User: A tryptophan sits among two tyrosines, a methionine and a leucine in a site on a rhodanese-like domain-containing protein from Reichenbachiella sp. What does this site want from a 73-residue minibinder?

Target: MKRLVYITILICSVQASLIAQKSPAQKQQQRYYRMVDDLLSHTVDEISVNDSIASDVIFLDSRSEKEYKISHIENARYVGYDDFDLSSIEDIDKTTELIVYCSVGYRSEKVAQKLKKAGYSNVKNLIGGVFDWTNQDKTVVDSLGNPTEAVHGYNPSWGKWLTKAKAVY

Starting binder: MKLTEIAKKVRDLMYELRDDPEGPDMANLREHASKFIEAVENGDDKKAEQHLRAFSVLLNGIFGEGSFEALLQ

In silico complex, binder last:
């Protein structure tokens, strides 16, 4: 028999960051970033959707092929997670800026660690992943390159963090 | 609550869940539980707290909000 617990809320404390009252959307975004921050080990350099991203960066999609085919960041290269193999990116110079992403940043942190170990010197994990990308109104494309509103939600529990895209499974 | 007391509760819960193969989320939960316990045993409080935070997120995702708080009671 499994225990049930209520999370007693900690609305953002006055001491932390919430001097002025935040909108409902800002509160939800803060909860999401707090969840992501708690989940990640922070062992690689991180970049956010809100940061300046150079036009010559290469996005690496570290999800499953099914997740990628439903939608992905435009021009992102599929590299996978369970089937990730360094040989798939041997054509990429080791100094090229790489941004690895997955749904929220968990799988992609592990892939980014492998890339650093292999000598890639400019690797960042996209914190918040493709969920944050679409929650911040950025575009994803389907396997034909057409813009889409659909994002694979990984499973229903994680898909709750999508706020704008249509979660599919 | 001290990290050693929390580690005991986490260990007991993982024993209760030992036969519960629910895919990648459960595998990740078990990994962070194991790393948390190891860090507590090594006296590495920063690493222990890091894995405990990830454990909390995964536990609440699998069993519902508030599950981690209930474990500590």
């Amino acid at each position: 028999m499994k225990r049930l617990v209520y999370i007693t809320i900690l609305i953002c404390s006055v001491q932390a960051s919430l001097i002025a009252q935040k909108s409902p959307a800002q509160k939800q975004q803060q909860r999401y970033y707090r969840m992501v921050d708690d989940l990640l080990s922070h062992t690689v350099d991180e970049i956010s959707v809100n940061d300046s991203i150079a036009s010559d960066v290469i996005f690496l999609d570290s999800r499953s092929e099914k997740e990628y085919k439903i939608s992905h960041i435009e021009n992102a290269r599929y590299v996978g997670y369970d089937d990730f193999d360094l040989s798939s990116i041997e054509d990429i110079d080791k100094t090229t800026e790489l941004i690895v992403y997955c749904s929220v940043g968990y799988r992609s942190e592990k892939v980014a660690q492998k890339l650093k170990k292999a000598g890639y010197s400019n690797v960042k994990n996209l914190i918040g992943g493709v969920f944050d990308w679409t929650n911040q109104d950025k575009t994803v494309v389907d396997s034909l390159g057409n813009p889409t509103e659909a994002v694979h939600g990984y499973n229903p529990s994680w898909g709750k963090w999508l706020t704008k895209a249509k979660a599919v499974y | 609550m001290k990290l050693t007391e929390i580690a005991k509760k986490v260990r007991d819960l993982m024993y209760e869940l030992r036969d519960d193969p629910e895919g990648p989320d459960m595998a990740n939960l078990r990994e962070h539980a194991s790393k948390f316990i190891e860090a507590v045993e090594n006296g590495d409080d920063k690493k222990a707290e890091q894995h405990l935070r990830a454990f909390s997120v995964l536990l609440n995702g699998i069993f519902g909000e508030g599950s981690f708080e209930a474990l500590l009671q």

Model: Every structure and binding effect here is computed, not measured. The binder's helix 3 lies against target Met35, Asp38, Leu39 and Ser157, while its helix 2 meets target Tyr106, Lys110, Asn155 and Trp158. Each trial edits the running best, initially the starting binder.

User: Binder Leu71, in helix 4, has no stable target contact. Does L71D improve binding?

Model: No, predicted binding is far worse. Asp71 makes no stable contact either, but the pose shifts: binder Asp25 trades its hydrogen bond to target Trp158 for one to Tyr154, and binder Val57 reaches Trp158. A charge replacing leucine may disturb the binder's own packing.

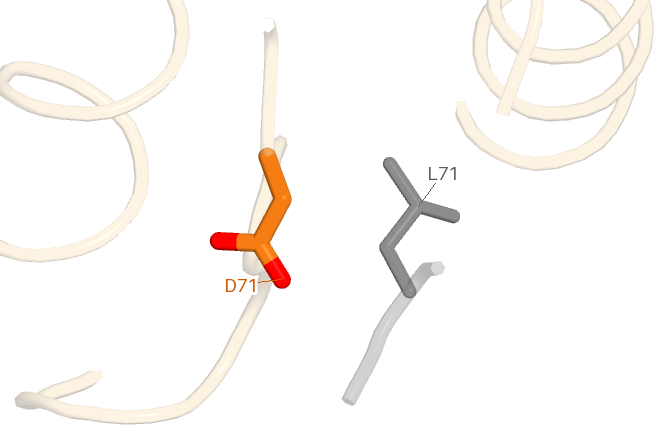
L71D, with the old binder overlaid on the new pose, uses gray for the old side chain and orange for the new; target residues, blue in close-ups, are too distant to appear. The close-ups each come from a single predicted structure, whose polar contacts are dashed; the discussion ignores those that don't recur across predictions.

User: Binder Leu58, in helix 3, rests against target Leu39. Suppose L58I is introduced. What happens?

Model: Binding probably weakens greatly, and no reliable pose emerges. Isoleucine branches next to the backbone, which may fit this spot poorly despite its similar hydrophobicity.

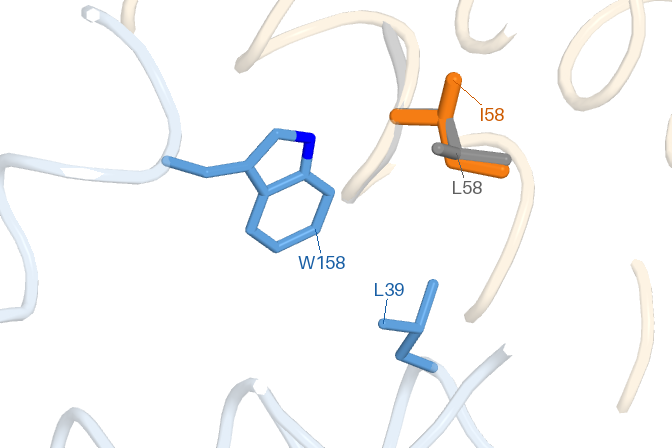
L58I is overlaid on the earlier pose, beside target Leu39 and Trp158.

User: Binder Glu69, in helix 4, has no lasting target contact. Tell me what E69A does to affinity.

Model: It raises predicted affinity and is carried forward. Ala69 has no lasting contact either, so the interface offers no explanation, though alanine may stabilize the helix.

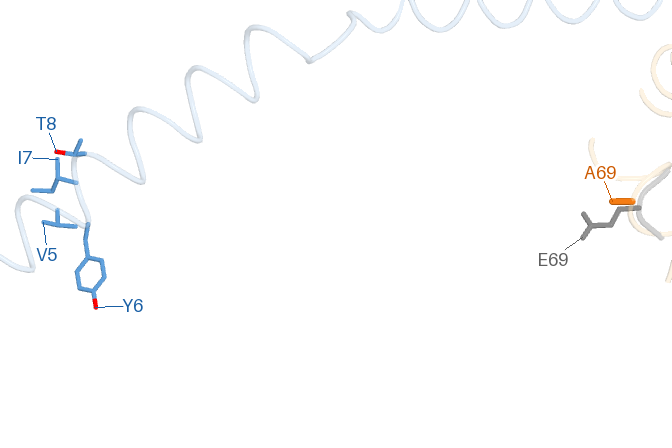
E69A appears with target Val5, Tyr6, Ile7 and Thr8.

User: Binder Arg53, in helix 3, lies against target Asp38. Is R53T likely to make the binder stickier?

Model: No, likely far less sticky, with no dependable placement on the target. Threonine presumably lacks the reach and positive charge that suit the aspartate.

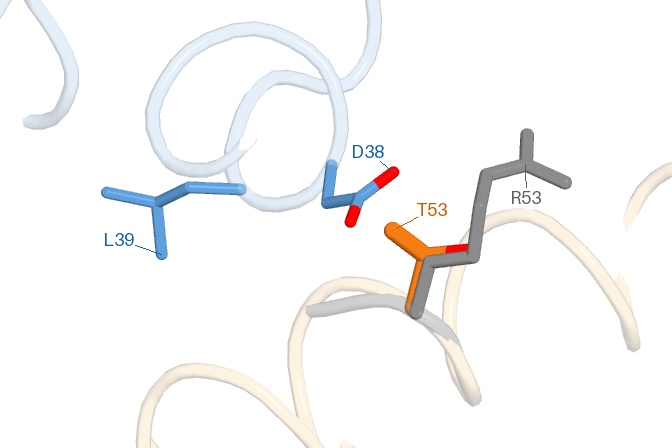
R53T is overlaid on the earlier pose, beside target Asp38 and Leu39.

User: Binder Pro24, in helix 2, grazes target Tyr154. How does P24Y compare with the running best?

Model: It probably underperforms by a wide margin, and its pose is uncertain. Tyrosine may crowd this edge of the site, or proline may be needed to shape the helix's start.

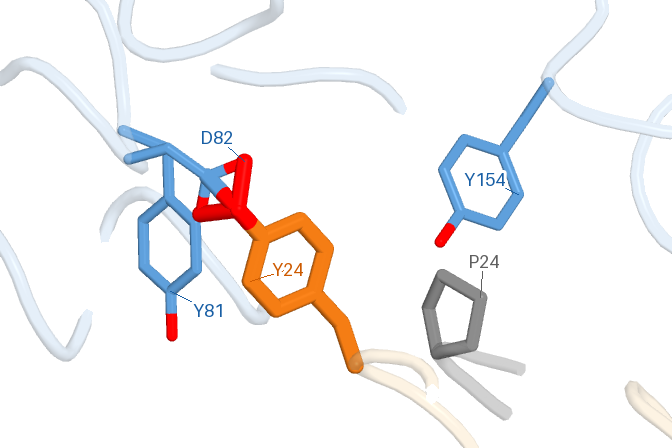
P24Y appears with target Tyr81, Asp82 and Tyr154.

User: Binder His32, in helix 2, hydrogen-bonds to target Tyr106. Does H32E improve binding?

Model: No, predicted binding is worse. Glu32 keeps that bond and packs against the tyrosine, but the pose moves, and binder Asp25 switches a hydrogen bond from target Trp158 to Tyr154. The cost may lie in that rearrangement.

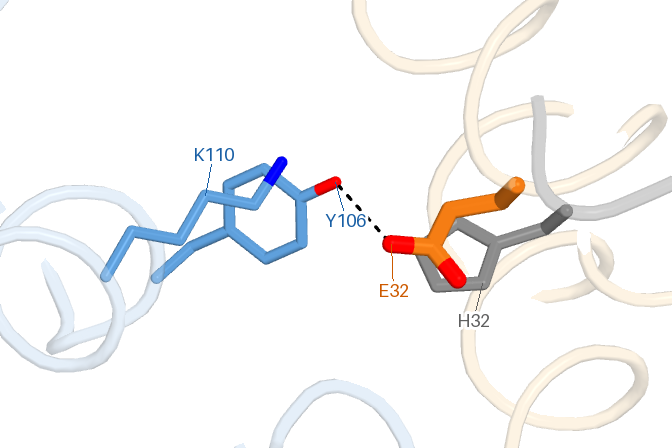
H32E appears with target Tyr106 and Lys110.

User: Suppose binder Leu58, still against target Leu39, receives the edit L58F. What happens to binding?

Model: It likely improves, and L58F joins E69A in the running best. Phe58 keeps the Leu39 contact and also reaches target Tyr106 and Trp158. Its broad ring plausibly fills the space between them better than leucine or isoleucine.

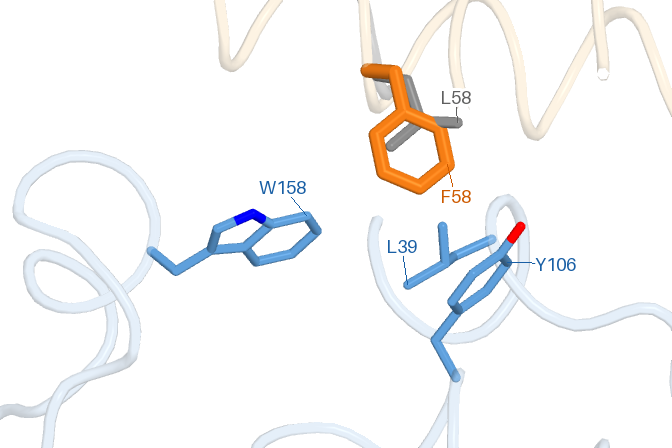
L58F appears with target Leu39, Tyr106 and Trp158.

User: Binder Phe58 now touches target Leu39, Tyr106 and Trp158. What does F58N do to affinity?

Model: It sharply lowers predicted affinity, leaving no trustworthy pose. A small polar amide seems a poor substitute for a ring among these hydrophobic side chains.

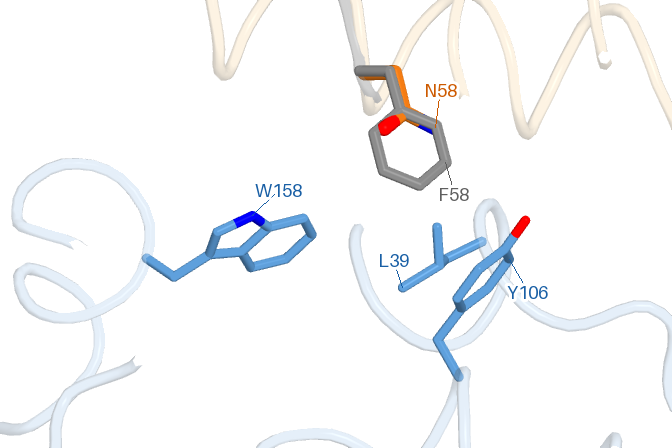
F58N is overlaid on the earlier pose, beside target Leu39, Tyr106 and Trp158.

User: Binder Glu31, in helix 2, forms a salt bridge with target Lys110 in the starting design but now only brushes it. Is E31D likely to make the binder stickier?

Model: No, binding is likely about the same, so Glu31 stays. The shorter Asp31 has no steady target partner, while binder Gln50 gains contact with target Ser41. The lysine contact appears to contribute little.

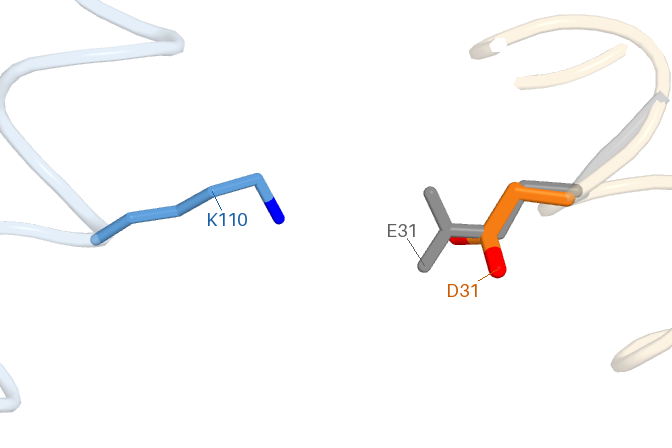
E31D appears with target Lys110.

User: Binder Asp25, in helix 2, hydrogen-bonds to target Asn155 and Trp158. Evaluate D25S against the running best.

Model: It probably falls far short, and it cannot be placed reliably. Serine's short, single hydroxyl is unlikely to serve both partners as a carboxylate can.

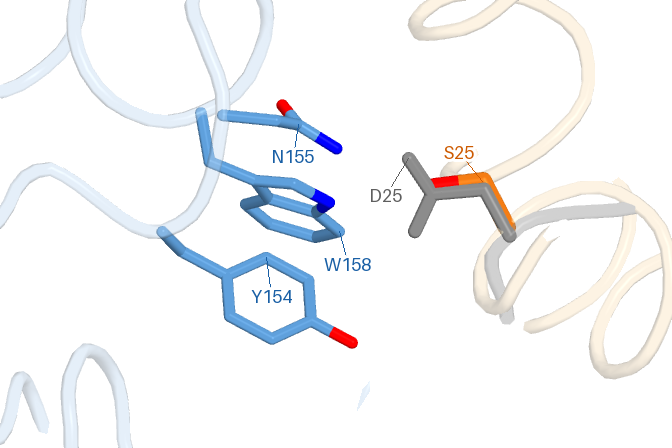
D25S is overlaid on the earlier pose, beside target Tyr154, Asn155 and Trp158.

User: Binder Gly61, in helix 3, hydrogen-bonds through its backbone to target Ser157. Does G61T improve binding?

Model: Yes, predicted binding improves, and the edit is kept. Thr61 exchanges that bond for packing against target Ser157 and Trp158, and binder Asp25 and Val57 also settle against the tryptophan. Threonine seems to fill room that glycine leaves empty.

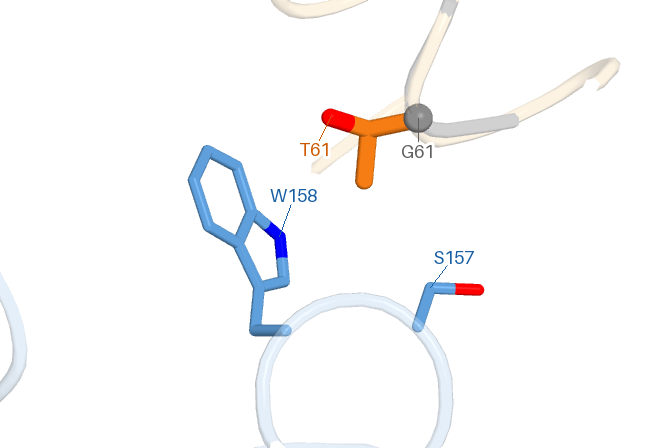
G61T appears with target Ser157 and Trp158.

User: Binder Val57, in helix 3, nestles among target Met35, Asp38, Leu39 and Trp158. Suppose V57N is introduced. What happens?

Model: Binding probably weakens severely, with no convincing pose. Asparagine would likely bury polar atoms in a mostly nonpolar patch without satisfying their hydrogen bonds.

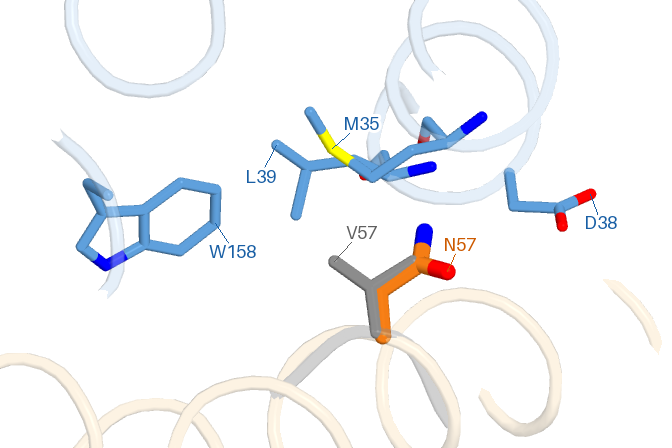
V57N is overlaid on the earlier pose, beside target Met35, Asp38, Leu39 and Trp158.

User: Binder Arg53 now both packs against target Asp38 and forms a salt bridge with it. Tell me what R53F does to affinity.

Model: It lowers computed affinity greatly, and no clear pose remains. Since threonine and phenylalanine both fare badly, the missing charge is a likelier cause than size alone.

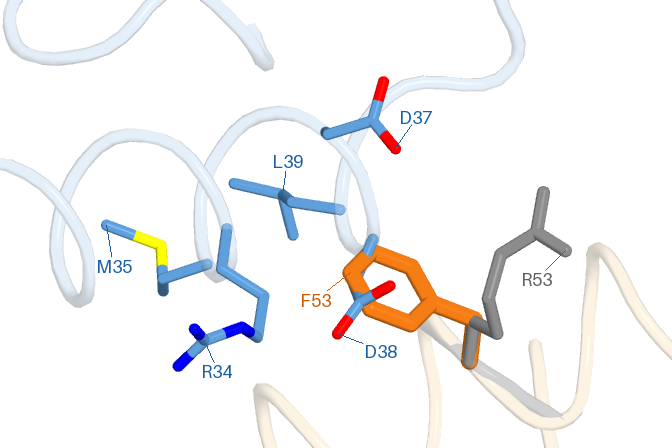
R53F is overlaid on the earlier pose, beside target Arg34, Met35, Asp37, Asp38 and Leu39.

User: Binder Asp20 sits in a loop without a steady target contact. Is D20E likely to make the binder stickier?

Model: No, binding is likely little changed, and Asp20 stays. Glu20 also lacks a steady contact, and keeping the charge presumably makes this a mild edit.

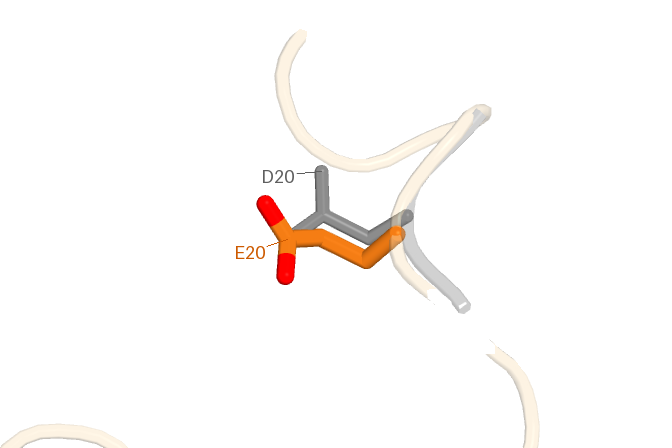
D20E is shown with no target residue near enough to draw.

User: Binder Arg18, in helix 1, has no persistent target contact. Evaluate R18S against the running best.

Model: It probably underperforms badly. Ser18 has no persistent contact either, so the interface does not explain the loss. Arginine may support the binder's own fold.

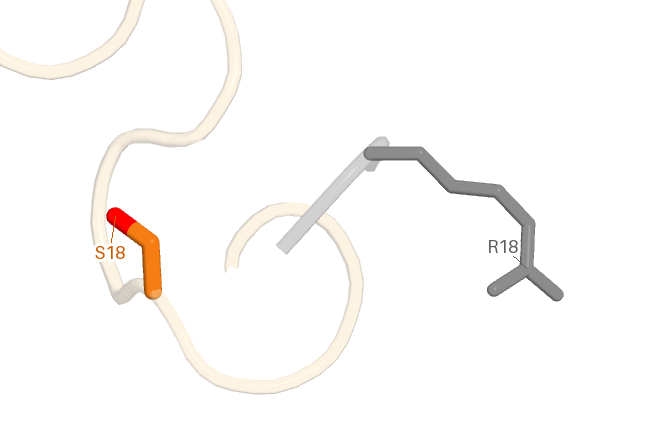
R18S is shown with the old binder overlaid on the new pose and no target residue in range.

User: Which design ranks best overall?

Model: L58F/G61T/E69A, which has a confidently modelled interface and is predicted to bind far better than the start.

Its sequence: MKLTEIAKKVRDLMYELRDDPEGPDMANLREHASKFIEAVENGDDKKAEQHLRAFSVFLNTIFGEGSFAALLQ

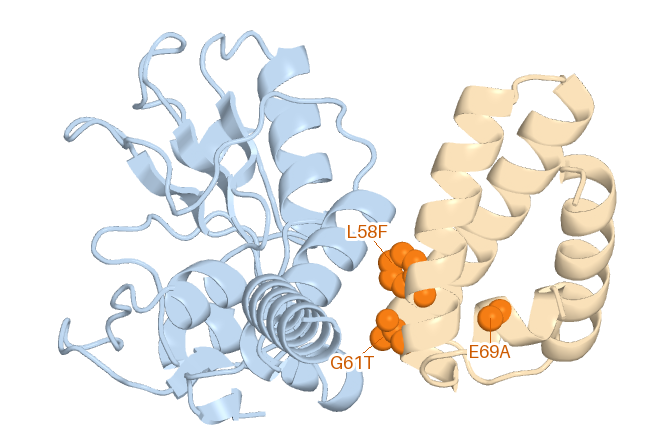
The whole complex shows the target in pale blue, the binder in pale orange and the L58F/G61T/E69A side chains as orange spheres.

User: So what does this target want from a binder?

Model: The predictions favor close packing around target Leu39 and Trp158, supplied by the binder's helix 3: nonpolar Val57, aromatic Phe58, which also reaches target Tyr106, and threonine rather than glycine at 61. Binder Ala54 and Asn28 add contacts with target Leu39 and Tyr106 respectively, and binder Gln50 hydrogen-bonds to the backbone of target Ser41, though no trial tests these positions.

Around that core, they favor matched polar side chains on the binder: a carboxylate at 25 for target Asn155 and Trp158, a long positive side chain at 53 for target Asp38, and histidine over glutamate at 32 for target Tyr106. Outside the interface, they prefer alanine to glutamate at 69.

They disfavor a polar amide at binder position 57 or 58, isoleucine at 58, tyrosine in place of Pro24, and losing the charged side chain at 25 or 53. They also warn against treating binder residues such as Arg18 and Leu71 as free to change merely because they lack target contacts.